# Substitutions in an antibody Fv against a WGR domain-containing protein

The starting design is an antibody Fv modeled against a bacterial WGR domain-containing protein, where it sits across a loop, a strand and a helix.

Target sequence: MREIVVAAASDGRETRYLLEVVQEADHWVSTLGRFSETGELESGRVAPRFYGTTVEQARRRMISVLENQYEEVRVEG

Starting design: VH: QITLKESGPTLVKPTQTLTLTCTVSGFSLTEYGVNWIRQPPGKALEWLGVIYQNGFKLYNAAFMSRLTITKDNSKNQVVLTMNNMDPVDTATYYCARDLDERRPGVFDYWGQGTLVTVSS VL: DIQMTQSPSSLSASVGDRVTITCKASQDIDNILAWYQQKPGKAPKLLIYDASTRHTGVPDRFSGSGYGTDFTFTISSLQPEDIATYFCQQYLRFPVTFGQGTKLEIK

The predicted pose of the binder on its target:
Amino acid sequence: MREIVVAAASDGRETRYLLEVVQEADHWVSTLGRFSETGELESGRVAPRFYGTTVEQARRRMISVLENQYEEVRVEG
Amino acid sequence: QITLKESGPTLVKPTQTLTLTCTVSGFSLTEYGVNWIRQPPGKALEWLGVIYQNGFKLYNAAFMSRLTITKDNSKNQVVLTMNNMDPVDTATYYCARDLDERRPGVFDYWGQGTLVTVSS
Amino acid sequence: DIQMTQSPSSLSASVGDRVTITCKASQDIDNILAWYQQKPGKAPKLLIYDASTRHTGVPDRFSGSGYGTDFTFTISSLQPEDIATYFCQQYLRFPVTFGQGTKLEIK
């Protein structure tokens, strides 16, 4: 699973993230990458990996990182 | 023999900056995240923030404006800095490590804690 | 933030009794819940994580169950050394949050 997640600061400035969830053995792992202002995916992980027993659990834990740091978080359609 | 130990001042005046150091042994800061948690006297534990293996930091929004967590992997030290201390910040401060990479946010080893009193 | 509410606030029981403590989350947290034991003047000790998994070295008289918002912690046969305050904690969403605690005493 791969999603573009847009996070908005209180001043309206937006940052775009790549949220990926992949299967590892008997569980799911989420990772987060950041896009630069020019649209390039920056190297390295933004946050640690989050494990879940389902895709949604692993995804929800990572979304919570962004929700803790930003005013609004949405998935880009 | 995994250990964490908090060190720093036990008395701080209002408006001053608190600096606490967590010294770890028996594990690497490149393998585990280390968290700061406090407990005001007679009250529930409050999570303050974490510094992860790769240097990523996450702070509780309630403290974000005055909180900084840094580390030095080679010295096995994690440092908490909290600005503009107030008497309501009187608490026992703990450092604790994440259980493992799979379960950040749950803590298997804690330091003994250090009581920090904020008063004139 | 997810509020964690424990019940009861305090409890008196006799050695050998079955003790049950409950924890309620203000939002669904799946099974991403831990239980800690804290004795006076000491740091918390992790007992249970993922709602029902005992941490290494924890006696099997300690157990947990639940999923969603309602969780139960049980001591099957209370021992004198189990006198402590017990806390639940969610770690699904940041900030991670703790219950207010249940103080367990001997009758």

Numbering runs sequentially along each chain. Binder residues are marked heavy or light, and all others belong to the target.

Heavy CDR-H2 covers target loop residues V46 to P48 and reaches V65, N68 and Q69 on the helix. Heavy CDR-H3 meets strand residues F50 and Y51, along with R61. The light chain follows the helix from Q57 to N68. All structures and binding effects are computed estimates, untested by experiment.

## 1. Light N31K/F94M

Against the starting design, light N31K/F94M is predicted to bind far worse. Light F94 originally rests against target F50, S64, V65 and N68, whereas light N31 only grazes Q57. The variant cannot be placed reliably, so its contacts are unknown. Loss of the aromatic ring is a plausible cause, although the lysine may contribute. Neither substitution is kept.

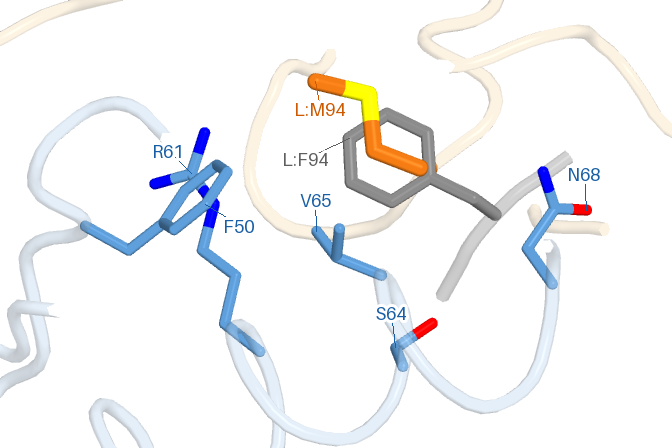
Light F94M near target F50, R61, S64, V65 and N68, with the old side chain gray, the new one orange and target residues blue. In every panel, a dashed line is a polar contact in that particular model; some don't hold up in repeat predictions, and the text doesn't count them.

## 2. Light F94T

Relative to the starting design, light F94T makes the Fv a poorer predicted binder. Threonine keeps the backbone hydrogen bond to target S64 and touches N68, but no longer reaches F50 or V65. Hydrogen bonds in heavy CDR-H3 also rearrange. This hydrophobic patch appears to need more than a small polar side chain, and phenylalanine stays.

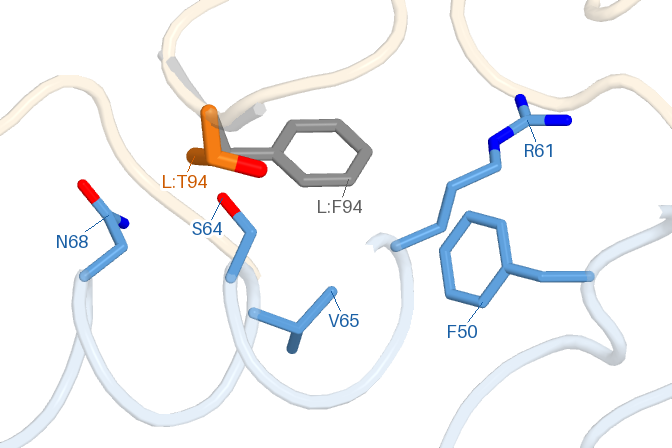
Light F94T beside target F50, R61, S64, V65 and N68.

## 3. Heavy F56M and light N31Y

With heavy F56M and light N31Y, affinity is expected to decrease. Heavy F56 spans target V46, A47, P48 and V65, while methionine retains only V65. Light Y31 gains contact with T53, but heavy CDR-H3 loses backbone hydrogen bonds to R61. A broad ring probably covers the loop better than a flexible chain, though neither substitution is isolated. Both are dropped.

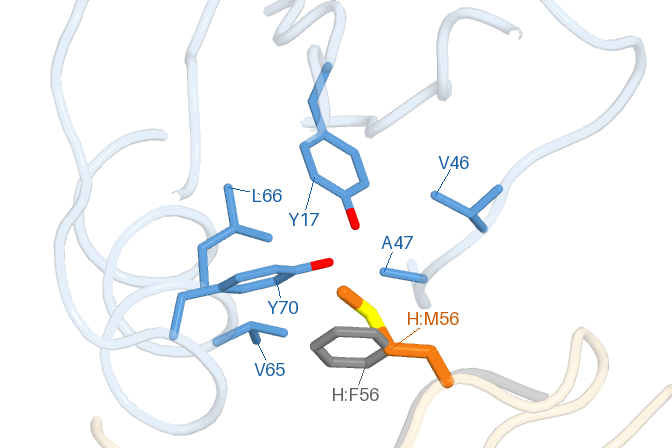
Heavy F56M near target V46, A47, V65 and L66, with the old binder laid onto the new pose.

## 4. Heavy R102Y

For heavy R102Y, predicted binding is essentially unchanged from the starting design. Arginine lies against target Y51 and makes a backbone hydrogen bond to R61. Tyrosine instead packs against and hydrogen bonds with R49 and Y51, while neighboring heavy E101 loses its hold on Y51. Gains and losses seem to cancel, and arginine remains.

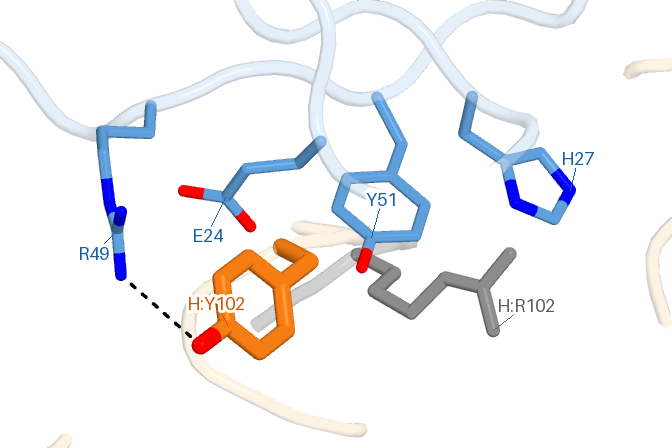
Heavy R102Y among target E24, H27, R49 and Y51.

## 5. Light D28E/D30Y

Light D28E/D30Y gives about the same predicted affinity as the starting design. Light position 28 loses a marginal contact with target R60. Light position 30 trades its R60 salt bridge for packing against Q57, which light I32 no longer covers. The salt bridge appears dispensable, but the pair offers no advantage and is set aside.

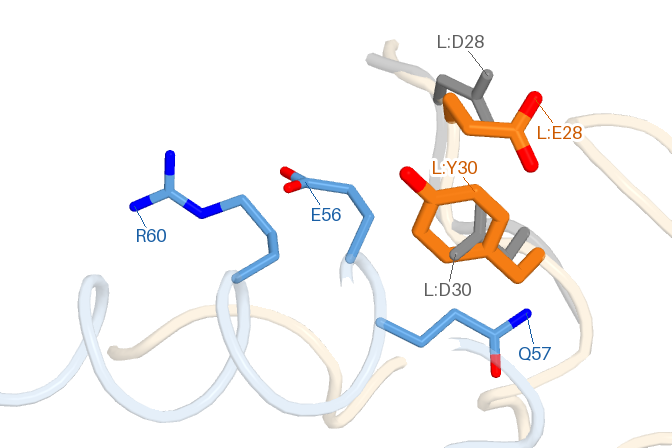
Light D28E/D30Y beside target E56, Q57 and R60.

## 6. Heavy P104Q

Against the starting design, heavy P104Q is predicted to bind far better. Glutamine preserves proline's packing against target F50 and its backbone hydrogen bond to R61, and adds a hydrogen bond to the backbone of R49. Proline has no donor to offer, so this added bond is a likely source of the gain. Elsewhere, heavy R102 engages H27 and light D30 loses its salt bridge. This becomes the best design so far.

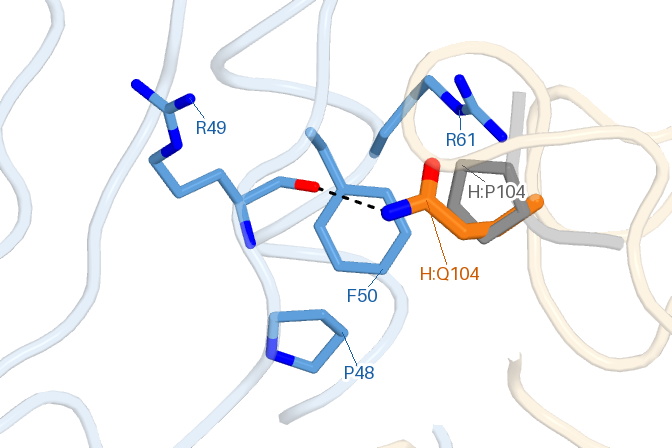
Heavy P104Q with target P48, R49, F50 and R61.

## 7. Heavy Y52W

Relative to the best design so far, heavy Y52W makes a roughly equivalent predicted binder. Tyrosine touches target P48, and the larger tryptophan reaches F50 as well. However, heavy R102 releases H27 and light F94 loses packing against S64, which may offset the added surface. Tyrosine is retained in this comparison.

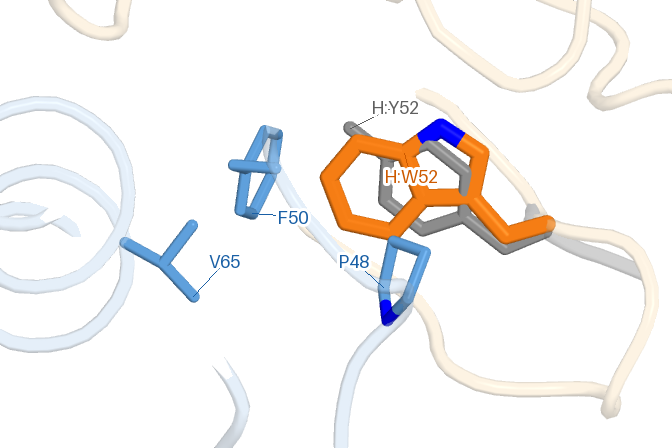
Heavy Y52W near target P48, F50 and V65.

## 8. Heavy Y52L/L58K

With heavy Y52L/L58K, affinity is expected to fall sharply. Beforehand, heavy Y52 covers target P48, and heavy L58 lies against V65, N68 and Q69. The variant has no dependable modeled placement. Removing a ring and putting a charge beside a valine could each disrupt packing, but their effects cannot be separated. Both are rejected.

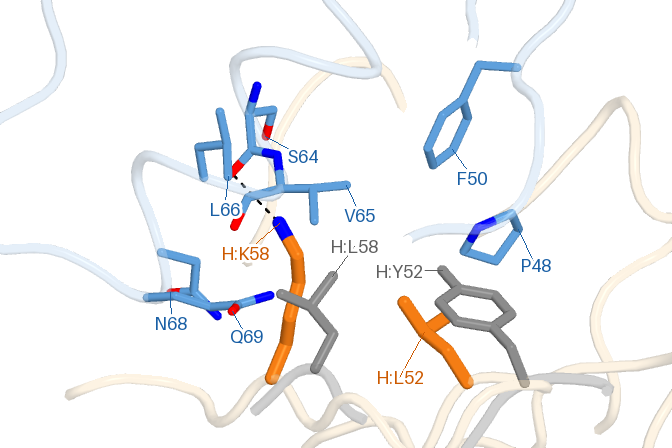
Heavy Y52L/L58K with target P48, F50, V65, N68 and Q69.

## 9. Heavy E101D

For heavy E101D, computed binding is about level with the best design so far. Glutamate hydrogen bonds to target Y51, whereas the shorter aspartate merely brushes R49. That bond therefore seems to contribute little, perhaps because water can satisfy the same groups. Glutamate stays.

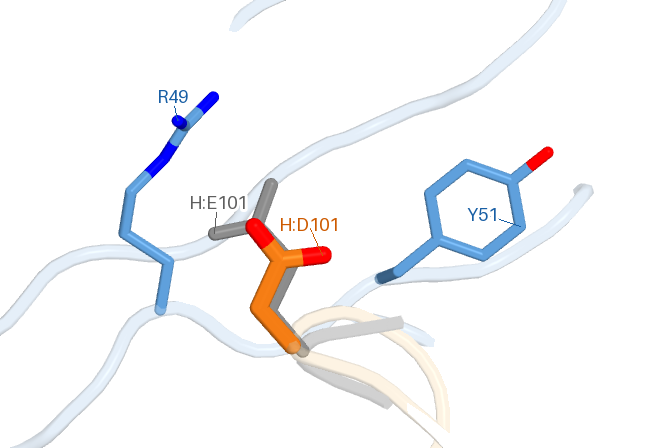
Heavy E101D beside target R49 and Y51.

## 10. Light L92E/R93D

Light L92E/R93D brings a predicted loss of affinity. Originally, light L92 packs against target R60 and R61, and light R93 puts a positive charge near R60. Both new acids form salt bridges with R60, yet light position 92 leaves R61, and light F94 loses packing against S64 and N68. The charge pairing apparently fails to repay the lost packing and the cost of stripping water from the acids. The pair is discarded.

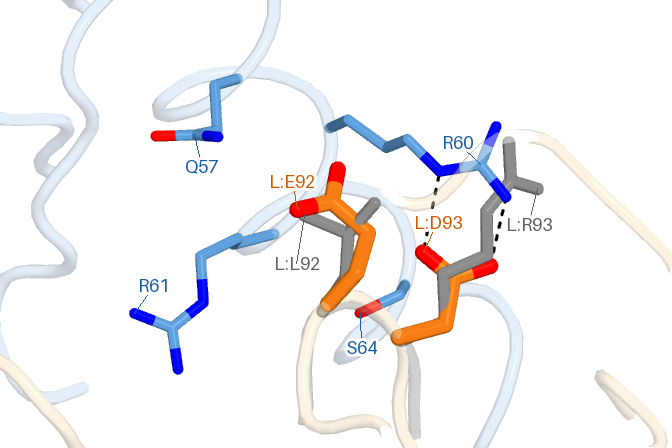
Light L92E/R93D near target Q57, R60, R61 and S64.

## 11. Heavy K57N and light D30Q

Against the best design so far, heavy K57N with light D30Q is predicted to bind about equally well. Heavy position 57 bonds to target Q69 through its backbone, which either residue can supply. Light Q30 keeps aspartate's hydrogen bond to Q57 and adds some packing. These largely conserved contacts fit the outcome, and neither substitution is adopted.

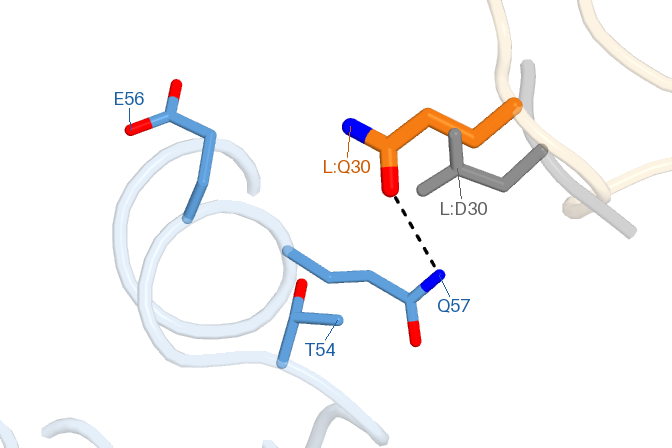
Light D30Q beside target T54, E56 and Q57.

## 12. Heavy N54E and light I32L

Relative to the best design so far, heavy N54E with light I32L makes a better predicted binder. Heavy N54 only skims target R45, V46 and A47, whereas the longer, charged glutamate forms a salt bridge with R45. Light position 32 packs against Q57 either way. The salt bridge is an appealing explanation, but other contacts shift and neither substitution is tested alone. Both are carried forward.

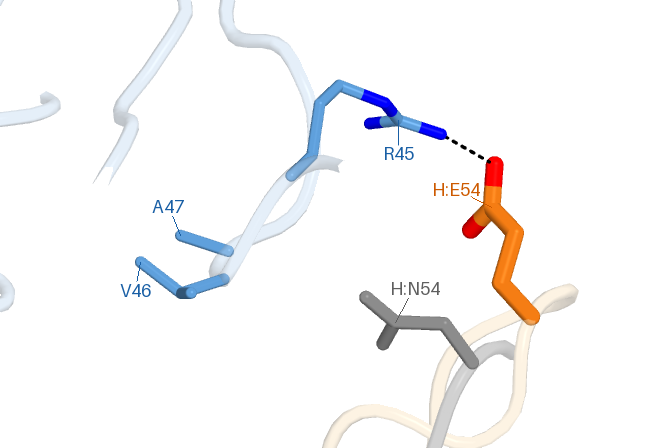
Heavy N54E with target R45, V46 and A47.

## 13. Heavy Y52L and light L32N

With heavy Y52L and light L32N, affinity is expected to drop steeply. Heavy L52 still touches target P48. Light N32 exchanges packing against Q57 for a hydrogen bond to R61, while heavy Q104 loses its backbone bond to that arginine. Both variants containing heavy Y52L fare very poorly, suggesting that the ring matters, although each includes another substitution. This pair is also dropped.

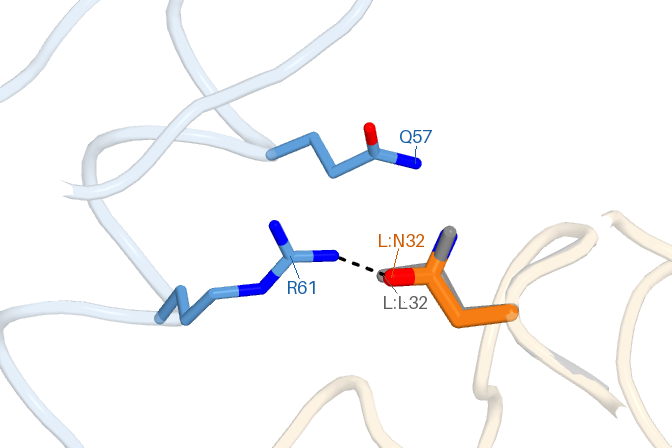
Light L32N near target Q57 and R61.

## 14. Heavy Y52W/R103H

For heavy Y52W/R103H, predicted binding improves on the best design so far. Tryptophan again extends contact from target P48 to F50, and heavy E54 now also meets P48. Heavy position 103 has only a glancing contact with R61 before and after, so contacts do not explain its role. Because heavy Y52W alone is neutral in variant 7, the gain may depend on the histidine or on the substitutions from variant 12. Both changes are kept.

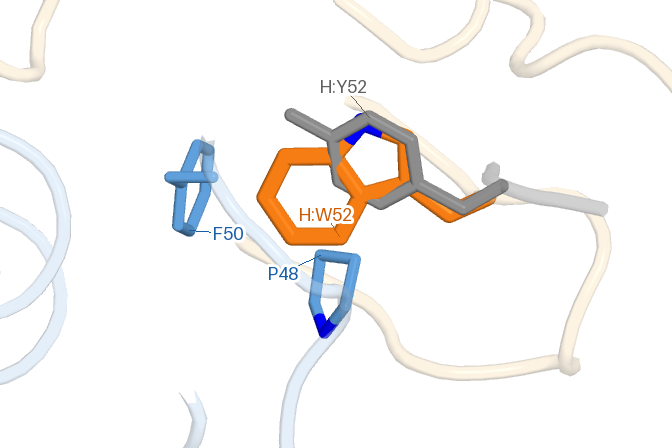
Heavy Y52W beside target P48 and F50.

## 15. Light R93G

Light R93G leaves predicted affinity roughly on a par with the best design so far. Arginine packs against target S64 and forms a salt bridge with E67, while glycine scarcely reaches S64. Light D30 also loses a salt bridge with R60. These charge pairs seem to add little net binding, but removing them brings no gain, so arginine remains.

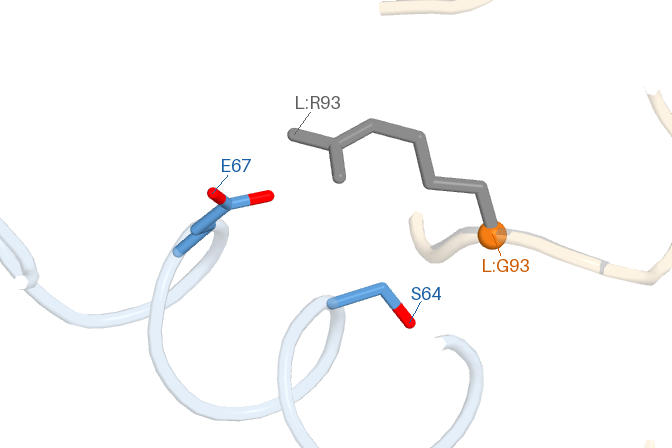
Light R93G near target S64 and E67.

## What the target wants from a binder

The best design overall is variant 14, which carries heavy Y52W/N54E/R103H/P104Q and light I32L. It is predicted to bind far better than the start, with a confidently modeled interface.

Final design: VH: QITLKESGPTLVKPTQTLTLTCTVSGFSLTEYGVNWIRQPPGKALEWLGVIWQEGFKLYNAAFMSRLTITKDNSKNQVVLTMNNMDPVDTATYYCARDLDERHQGVFDYWGQGTLVTVSS VL: DIQMTQSPSSLSASVGDRVTITCKASQDIDNLLAWYQQKPGKAPKLLIYDASTRHTGVPDRFSGSGYGTDFTFTISSLQPEDIATYFCQQYLRFPVTFGQGTKLEIK

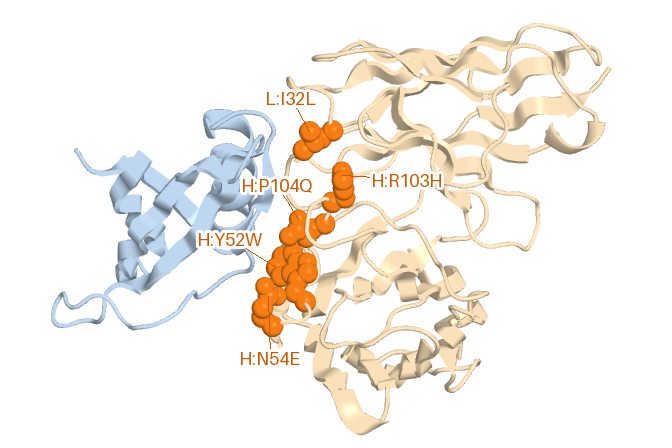
The whole final complex, with the target pale blue, the binder pale orange and side chains that differ from the start as orange spheres.

The predictions most clearly favor glutamine over proline at heavy 104, where it bonds to target R61 and the R49 backbone while resting against F50. They also favor aromatic cover for the hydrophobic surface formed by V46 to P48, F50 and V65: phenylalanine at light 94 and heavy 56, and tryptophan or tyrosine at heavy 52. Glutamate at heavy 54, facing R45, and aliphatic side chains at heavy 58 and light 32 complete the preferred interface. Support for these last choices, and for the heavy-chain rings, comes from paired substitutions.

The predictions disfavor replacing those rings with smaller side chains, or making light 92 and 93 acidic together. Lysine at heavy 58 and asparagine at light 32 are also suspect. Heavy 57, 101 and 102 and light 28 and 30 tolerate the substitutions tried, as light 93 tolerates glycine. Overall, the models favor polar contacts that are added while the hydrophobic packing stays largely intact.